# Tuning a nanobody against a Syntrophaceae lipoprotein

Our target was a protein from Syntrophaceae containing an ABC-type transport auxiliary lipoprotein component domain.

Target sequence: MNRTAMLILSALALLAASCASNRPAQFYTLNPAAAQTAAAPADCAVSVGPVFVPAAVDRPQIVLLTGPNQVFISEFDRWAAPLKEDIPRVVAHNLASLLGTSQVTVFPQSTALEASYRVVIDILQMESVSGKEIILDARWTVSSPKDGRALNNRMRIAEPARGGGYAELVAAHSRAFAQLSGRIADTIREMERQKQ

Starting nanobody: QVQLQESGGGLVQAGGSLRLSCAASGRTLSDYTVGWFRQAPGKEREFVAAIIWSSGYAYDADSVKGRFAISRDNAKNTVYLQMNSLKPEDTAVYYCAAPDDSKTGSSDSVYDYWGQGTQVTVSS

Co-folded model of the target and the binder:
Amino acid sequence: MNRTAMLILSALALLAASCASNRPAQFYTLNPAAAQTAAAPADCAVSVGPVFVPAAVDRPQIVLLTGPNQVFISEFDRWAAPLKEDIPRVVAHNLASLLGTSQVTVFPQSTALEASYRVVIDILQMESVSGKEIILDARWTVSSPKDGRALNNRMRIAEPARGGGYAELVAAHSRAFAQLSGRIADTIREMERQKQ
Amino acid sequence: QVQLQESGGGLVQAGGSLRLSCAASGRTLSDYTVGWFRQAPGKEREFVAAIIWSSGYAYDADSVKGRFAISRDNAKNTVYLQMNSLKPEDTAVYYCAAPDDSKTGSSDSVYDYWGQGTQVTVSS
Repeated sequence: MNRTAMLILSALALLAASCASNRPAQFYTLNPAAAQTAAAPADCAVSVGPVFVPAAVDRPQIVLLTGPNQVFISEFDRWAAPLKEDIPRVVAHNLASLLGTSQVTVFPQSTALEASYRVVIDILQMESVSGKEIILDARWTVSSPKDGRALNNRMRIAEPARGGGYAELVAAHSRAFAQLSGRIADTIREMERQKQ
Repeated sequence: QVQLQESGGGLVQAGGSLRLSCAASGRTLSDYTVGWFRQAPGKEREFVAAIIWSSGYAYDADSVKGRFAISRDNAKNTVYLQMNSLKPEDTAVYYCAAPDDSKTGSSDSVYDYWGQGTQVTVSS
């Protein structure tokens, strides 16, 4: 091996060592956290979405609120999927558990069942307060396409993020969406009662 | 304004039961979440359980899951915390709390009105 080949191999080794020292990005998903219901199963089909997300958090990186007017945006801690996709997925899973039915789909879906109810969610605030808690503030509308009825409401949810790490922040967000889903399920059951 | 009054605290042997009550006055609880928190000496206040009044949807802290149950009585404008299988670690002052609007969660930051507290002491 000549002197030039040794220099090239040494340069390649240095480049490889540099790349190997980087910390990998961590990717997080919301987890369905709603408890199973003891109530009778709802006999209705539900379509979840669209979900509107505030521009400030509508990005791959998880955004932390670190002061009254200050955020930290980590390049190494990311949502595994866009929030506009992950939120409807987790709410649909929660609603299936809360309503005791498998007839819950995510909008838009070309093979979706005919929906009895459509759920639109407008996220007004989705904050990860560093070292403290998450805040979810959302408005939703449940509408019945067949009879034109609609109900809407708003809820603000705060969940502590014990330990302060990103995994705990994401777990706290997941608990908040479970509570939001509980309120949406109540709205659907109220509209079902009104049909009689 | 809402005023909250806890009752039902006391001394109990480990393994025993108590039922705490939170009576509300000044306003009905029909649209509110009601939460229970507790604070042991020298510790931070911690979440115990909450109920969303309108739906009856209830949730609780892992430390009390399966042992405590929260419920409501619309006619009496009262929330109950049934505490079973009590442990010495459950010794604390217990507070009920409610927000002034449609807020919920296990973080104390969403609760605006607080009762004065009731002492629960669990002896070994």

The site on the target combined a strand, N153 to P160, with nearby E133 and a helical surface bearing L98, Q179, G182, R183 and D186. The nanobody's CDR3 paired with the strand, backbone to backbone, while CDR2 faced the helices. Numbering is sequential along each chain, without an antibody scheme.

Every structure and binding outcome here came from computation rather than experiment. Each step made one swap in the current lead, the best design so far, and was compared with it.

## 1. G105→K

We began in CDR3 with G105→K, and predicted affinity decreased sharply. The glycine backbone had hydrogen-bonded to target Q179; with lysine, no reliable binding arrangement emerged. Perhaps the loop had no room for a side chain, or needed glycine's unusual backbone freedom. The starting design stayed.

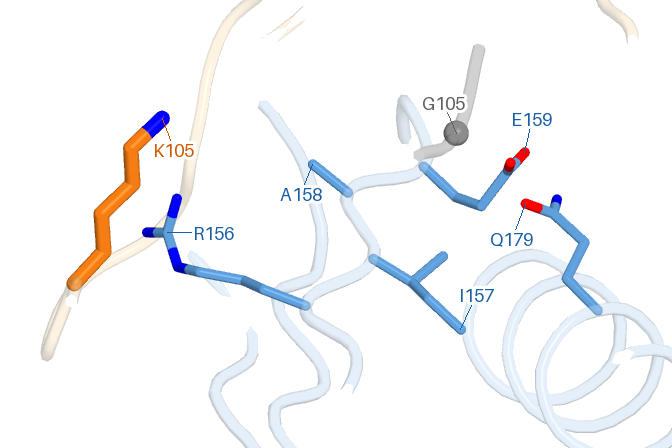
G105→K overlaid on the earlier pose near target R156–E159 and Q179, with the old residue gray, the new orange and the target blue. These views use one predicted model apiece and draw its polar contacts as dashes; a bond that most other predictions lack is treated as absent in the text.

## 2. Y57→F

In CDR2, Y57→F left predicted affinity about the same. Both rings rested against target L98 and Q179, and phenylalanine also reached G182. The hydroxyl therefore seemed dispensable, but without a gain, tyrosine remained.

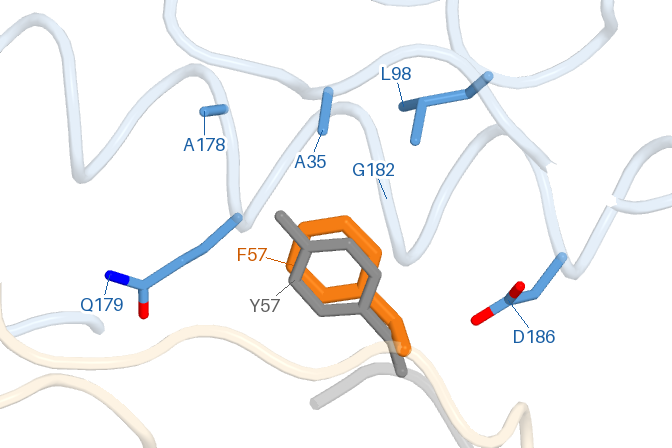
Y57→F with target L98, Q179, G182 and their neighbors.

## 3. S102→Q

The CDR3 swap S102→Q was expected to enhance affinity. Serine's hydrogen bond to the backbone of target R154 gave way to packing against that residue, while the backbone pairing with R156 survived. Elsewhere, binder S106 gained contact with target P160, and binder S54 lost its hydrogen bond to target R183. Glutamine's longer reach may have improved the fit along the strand. This became the current lead.

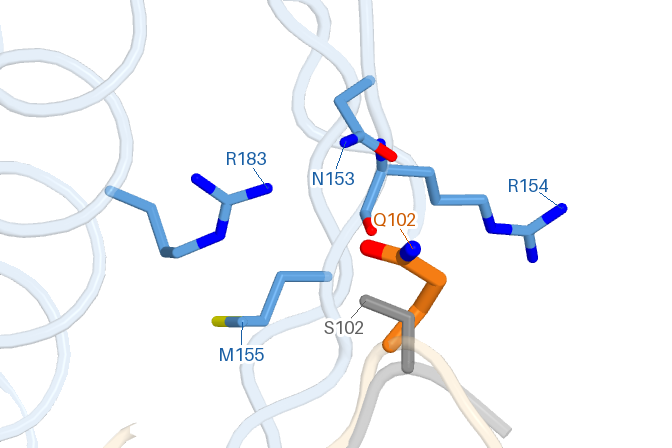
S102→Q beside target N153, R154, M155 and R183.

## 4. Y59→M

Back in CDR2, Y59→M was predicted to be harmless, though no improvement. Methionine still lay against target Q179 but lacked tyrosine's hydrogen bond to it, and binder S106 lost contact with target P160. Apparently packing was enough here. The swap was not kept.

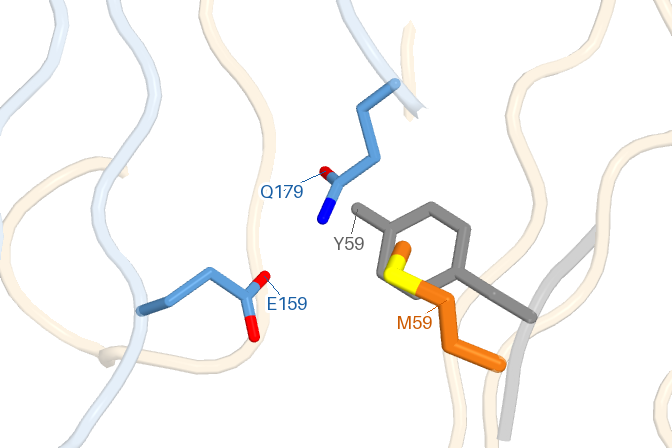
Y59→M near target E159 and Q179.

## 5. D31→Y

Predicted affinity decreased with D31→Y in CDR1. Aspartate had only grazed target R183, whereas tyrosine hydrogen-bonded to it through the backbone. So the contacts did not explain the loss, although removing a negative charge near arginine might have mattered. Aspartate stayed.

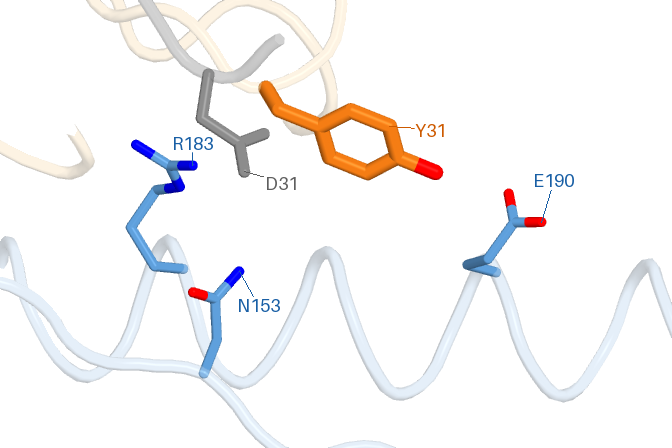
D31→Y with target N153, R183 and E190.

## 6. G105→R

G105→R, in CDR3, was predicted to be very harmful and was dropped. Where glycine had offered its backbone to target Q179, arginine left no trustworthy model of the complex. As with lysine, crowding or backbone strain was plausible, as was repulsion from this arginine-rich site.

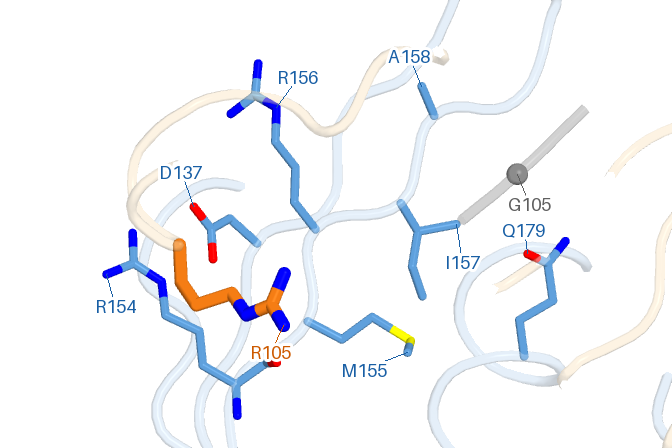
G105→R superimposed on the earlier pose, near target D137, R154–A158 and Q179.

## 7. I52→F

With I52→F in CDR2, predicted affinity increased greatly. Isoleucine had scarcely reached target R183, but phenylalanine settled against both G182 and R183. A glycine leaves a helix surface exposed, and a flat ring probably covered that patch well. Although binder T104 lost contact with target Q179, this became the current lead, now carrying F52 and Q102.

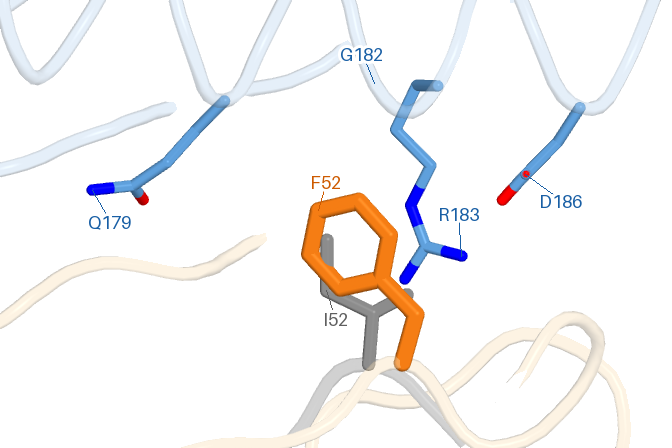
I52→F facing target Q179, G182, R183 and D186.

## 8. Y32→W

Next came Y32→W in CDR1, with little change in predicted affinity. Tyrosine had made no lasting target contact, and tryptophan merely brushed target R183. A hydrogen bond that binder Q102 had by now formed with target N153 disappeared. The larger ring seemed to find little to hold, and it was not adopted.

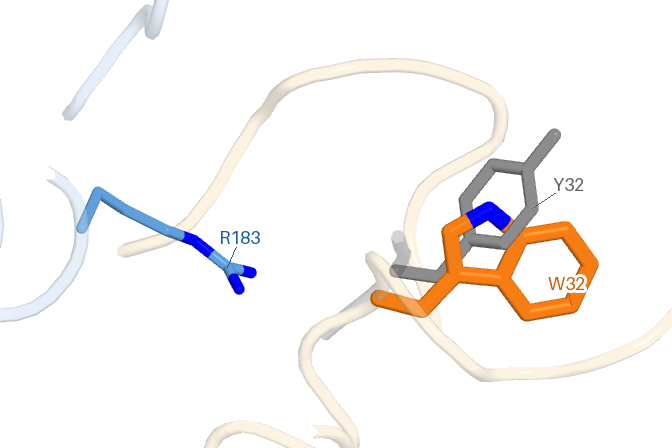
Y32→W near target R183.

## 9. Y32→K

At the same position, Y32→K was predicted to be neutral. Lysine also just skimmed target R183. Binder T104 regained contact with target Q179, while binder S55 lost its packing against target D186 and binder Q102 its bond to target N153. Tolerance of such different side chains suggested a peripheral position, and tyrosine stayed.

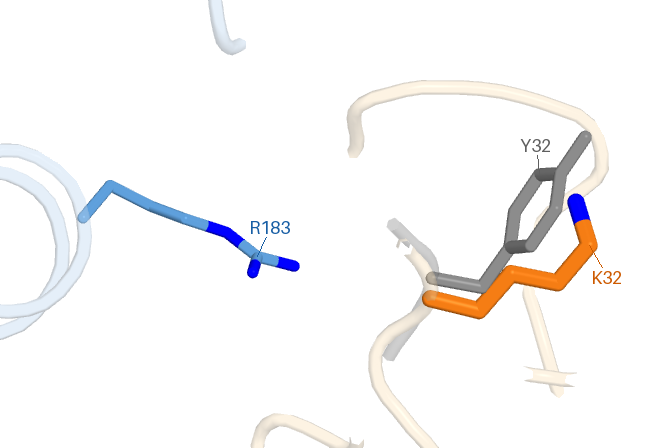
Y32→K alongside target R183.

## 10. V110→I

V110→I in CDR3 was predicted to be helpful. Valine had touched target A158; isoleucine kept that contact and extended to R156, plausibly because its extra carbon could meet arginine's nonpolar stem. Binder K103 stopped packing against target R156, and binder T104 recovered its contact with target Q179. I110 joined F52 and Q102 in the current lead.

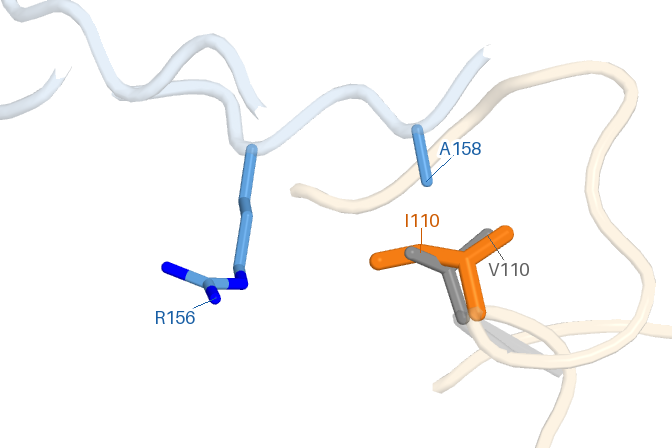
V110→I beside target R156 and A158.

## 11. S107→R

S107→R, also in CDR3, was expected to reduce affinity severely. Serine had hydrogen-bonded to target E133 while nestling against A158 and pairing with its backbone. You might expect arginine to suit a glutamate, but the variant could not be placed with confidence. Its bulk may have disrupted the close strand pairing, and serine was retained.

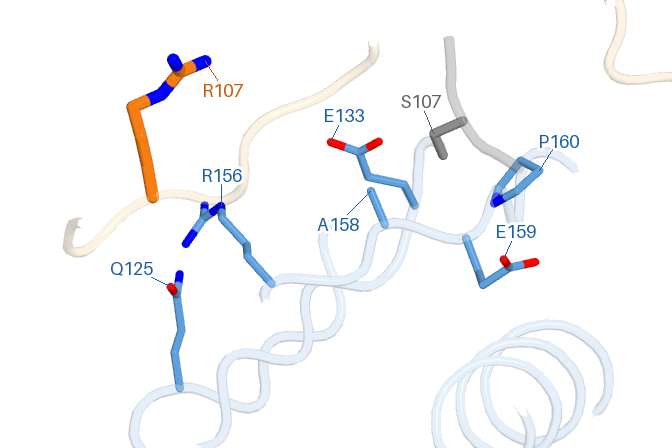
S107→R overlaid on the earlier pose, among target residues including E133, R156 and A158.

## 12. K103→V

Predicted affinity decreased steeply with the CDR3 swap K103→V. Lysine had only light contact with target M155 and R156. Valine packed against R156, and binder S54 regained its bond to target R183, but binder Q102, S106 and I110 lost their packing against target R154, P160 and R156, respectively. A branched side chain may have shifted the loop. The swap was discarded.

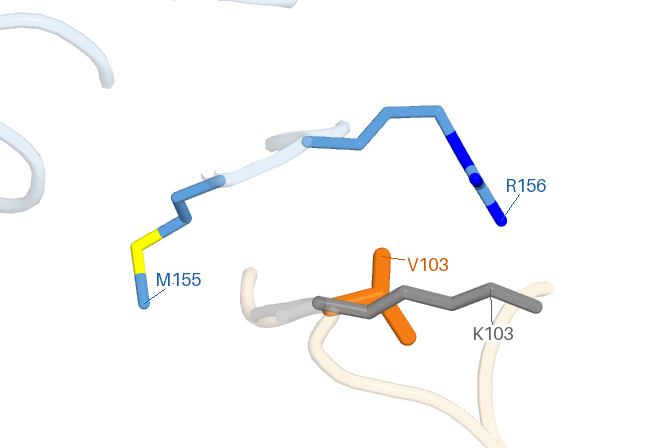
K103→V next to target M155 and R156.

## 13. S107→P

S107→P in CDR3 was predicted to be highly harmful. No dependable complex emerged, so we could only infer why. Proline lacks both the hydroxyl that serine offered target E133 and a backbone amide hydrogen for pairing with target A158. The current lead stood.

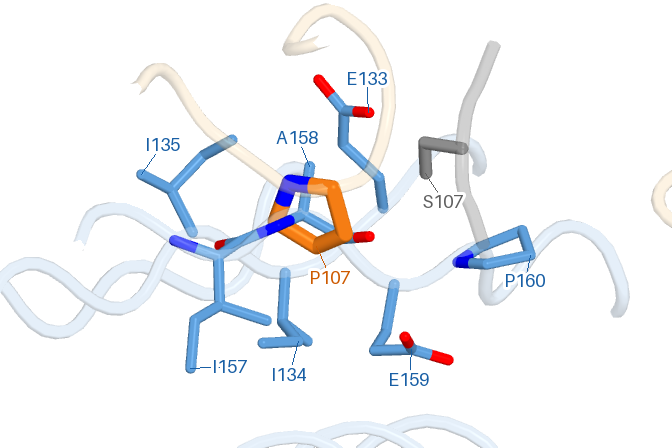
S107→P placed on the earlier pose, near target E133–I135 and I157–P160.

## 14. T33→N

In CDR1, T33→N was expected to reduce affinity. Threonine had lightly touched target R183, while asparagine held no steady contact. So small a change did not really explain the decline. Threonine was kept.

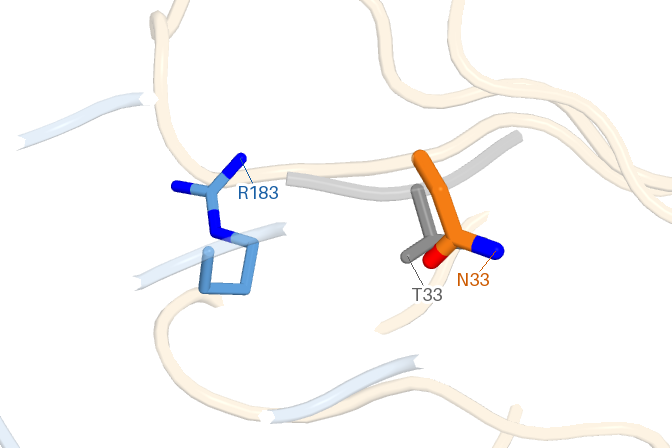
T33→N with target R183.

## 15. F52→I

F52→I restored the original CDR2 residue, and predicted affinity decreased substantially. The ring had covered target Q179, G182 and R183, whereas isoleucine reached only R183. Binder S107 gained contact with target E159, but binder Q102, S106 and I110 each lost packing along the strand. This suggested that the ring also helped seat CDR3, and phenylalanine stayed.

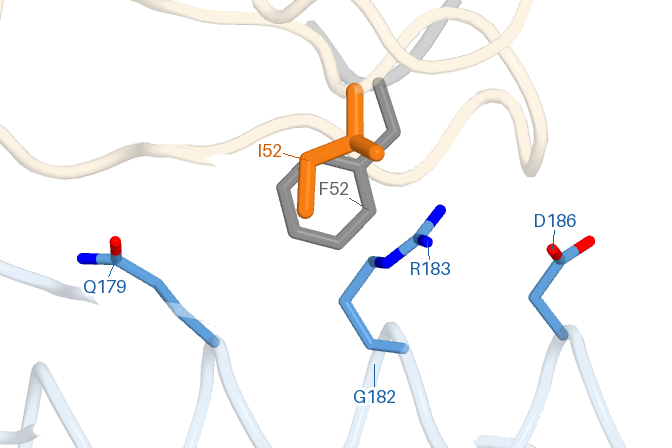
F52→I opposite target Q179, G182, R183 and D186.

## What the predictions favored

The best design carried I52→F, S102→Q and V110→I. Its predicted affinity was far above the start's, and its confidently modelled interface included a salt bridge from binder framework E44 to target R162.

Final nanobody: QVQLQESGGGLVQAGGSLRLSCAASGRTLSDYTVGWFRQAPGKEREFVAAIFWSSGYAYDADSVKGRFAISRDNAKNTVYLQMNSLKPEDTAVYYCAAPDDQKTGSSDSIYDYWGQGTQVTVSS

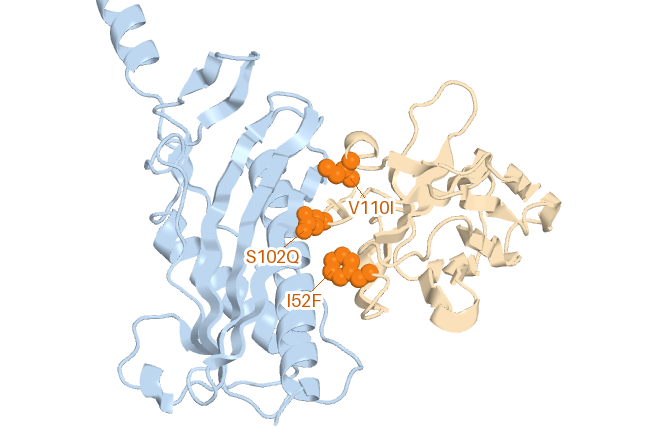
The final complex, with the target pale blue, the binder pale orange and the changed side chains as orange spheres.

So what did this target want? The predictions favored a CDR3 lying closely along its strand, with binder positions 102, 104, 106 and 107 pairing with the backbone of target R156 and A158. Serines at binder 106, 107 and 109 supplied hydrogen bonds to target E159 and E133, while glutamine at 102 and isoleucine at 110 added packing.

Against the helix, they favored an aromatic ring at binder 52, covering target G182 and R183. Binder positions 57 and 59 tolerated nonpolar replacements that preserved packing, and no CDR1 swap helped.

The changes to avoid in the binder, by these predictions, were D31→Y and T33→N and, above all, long positive side chains at G105, arginine or proline at S107, valine at K103, and a return to isoleucine at 52.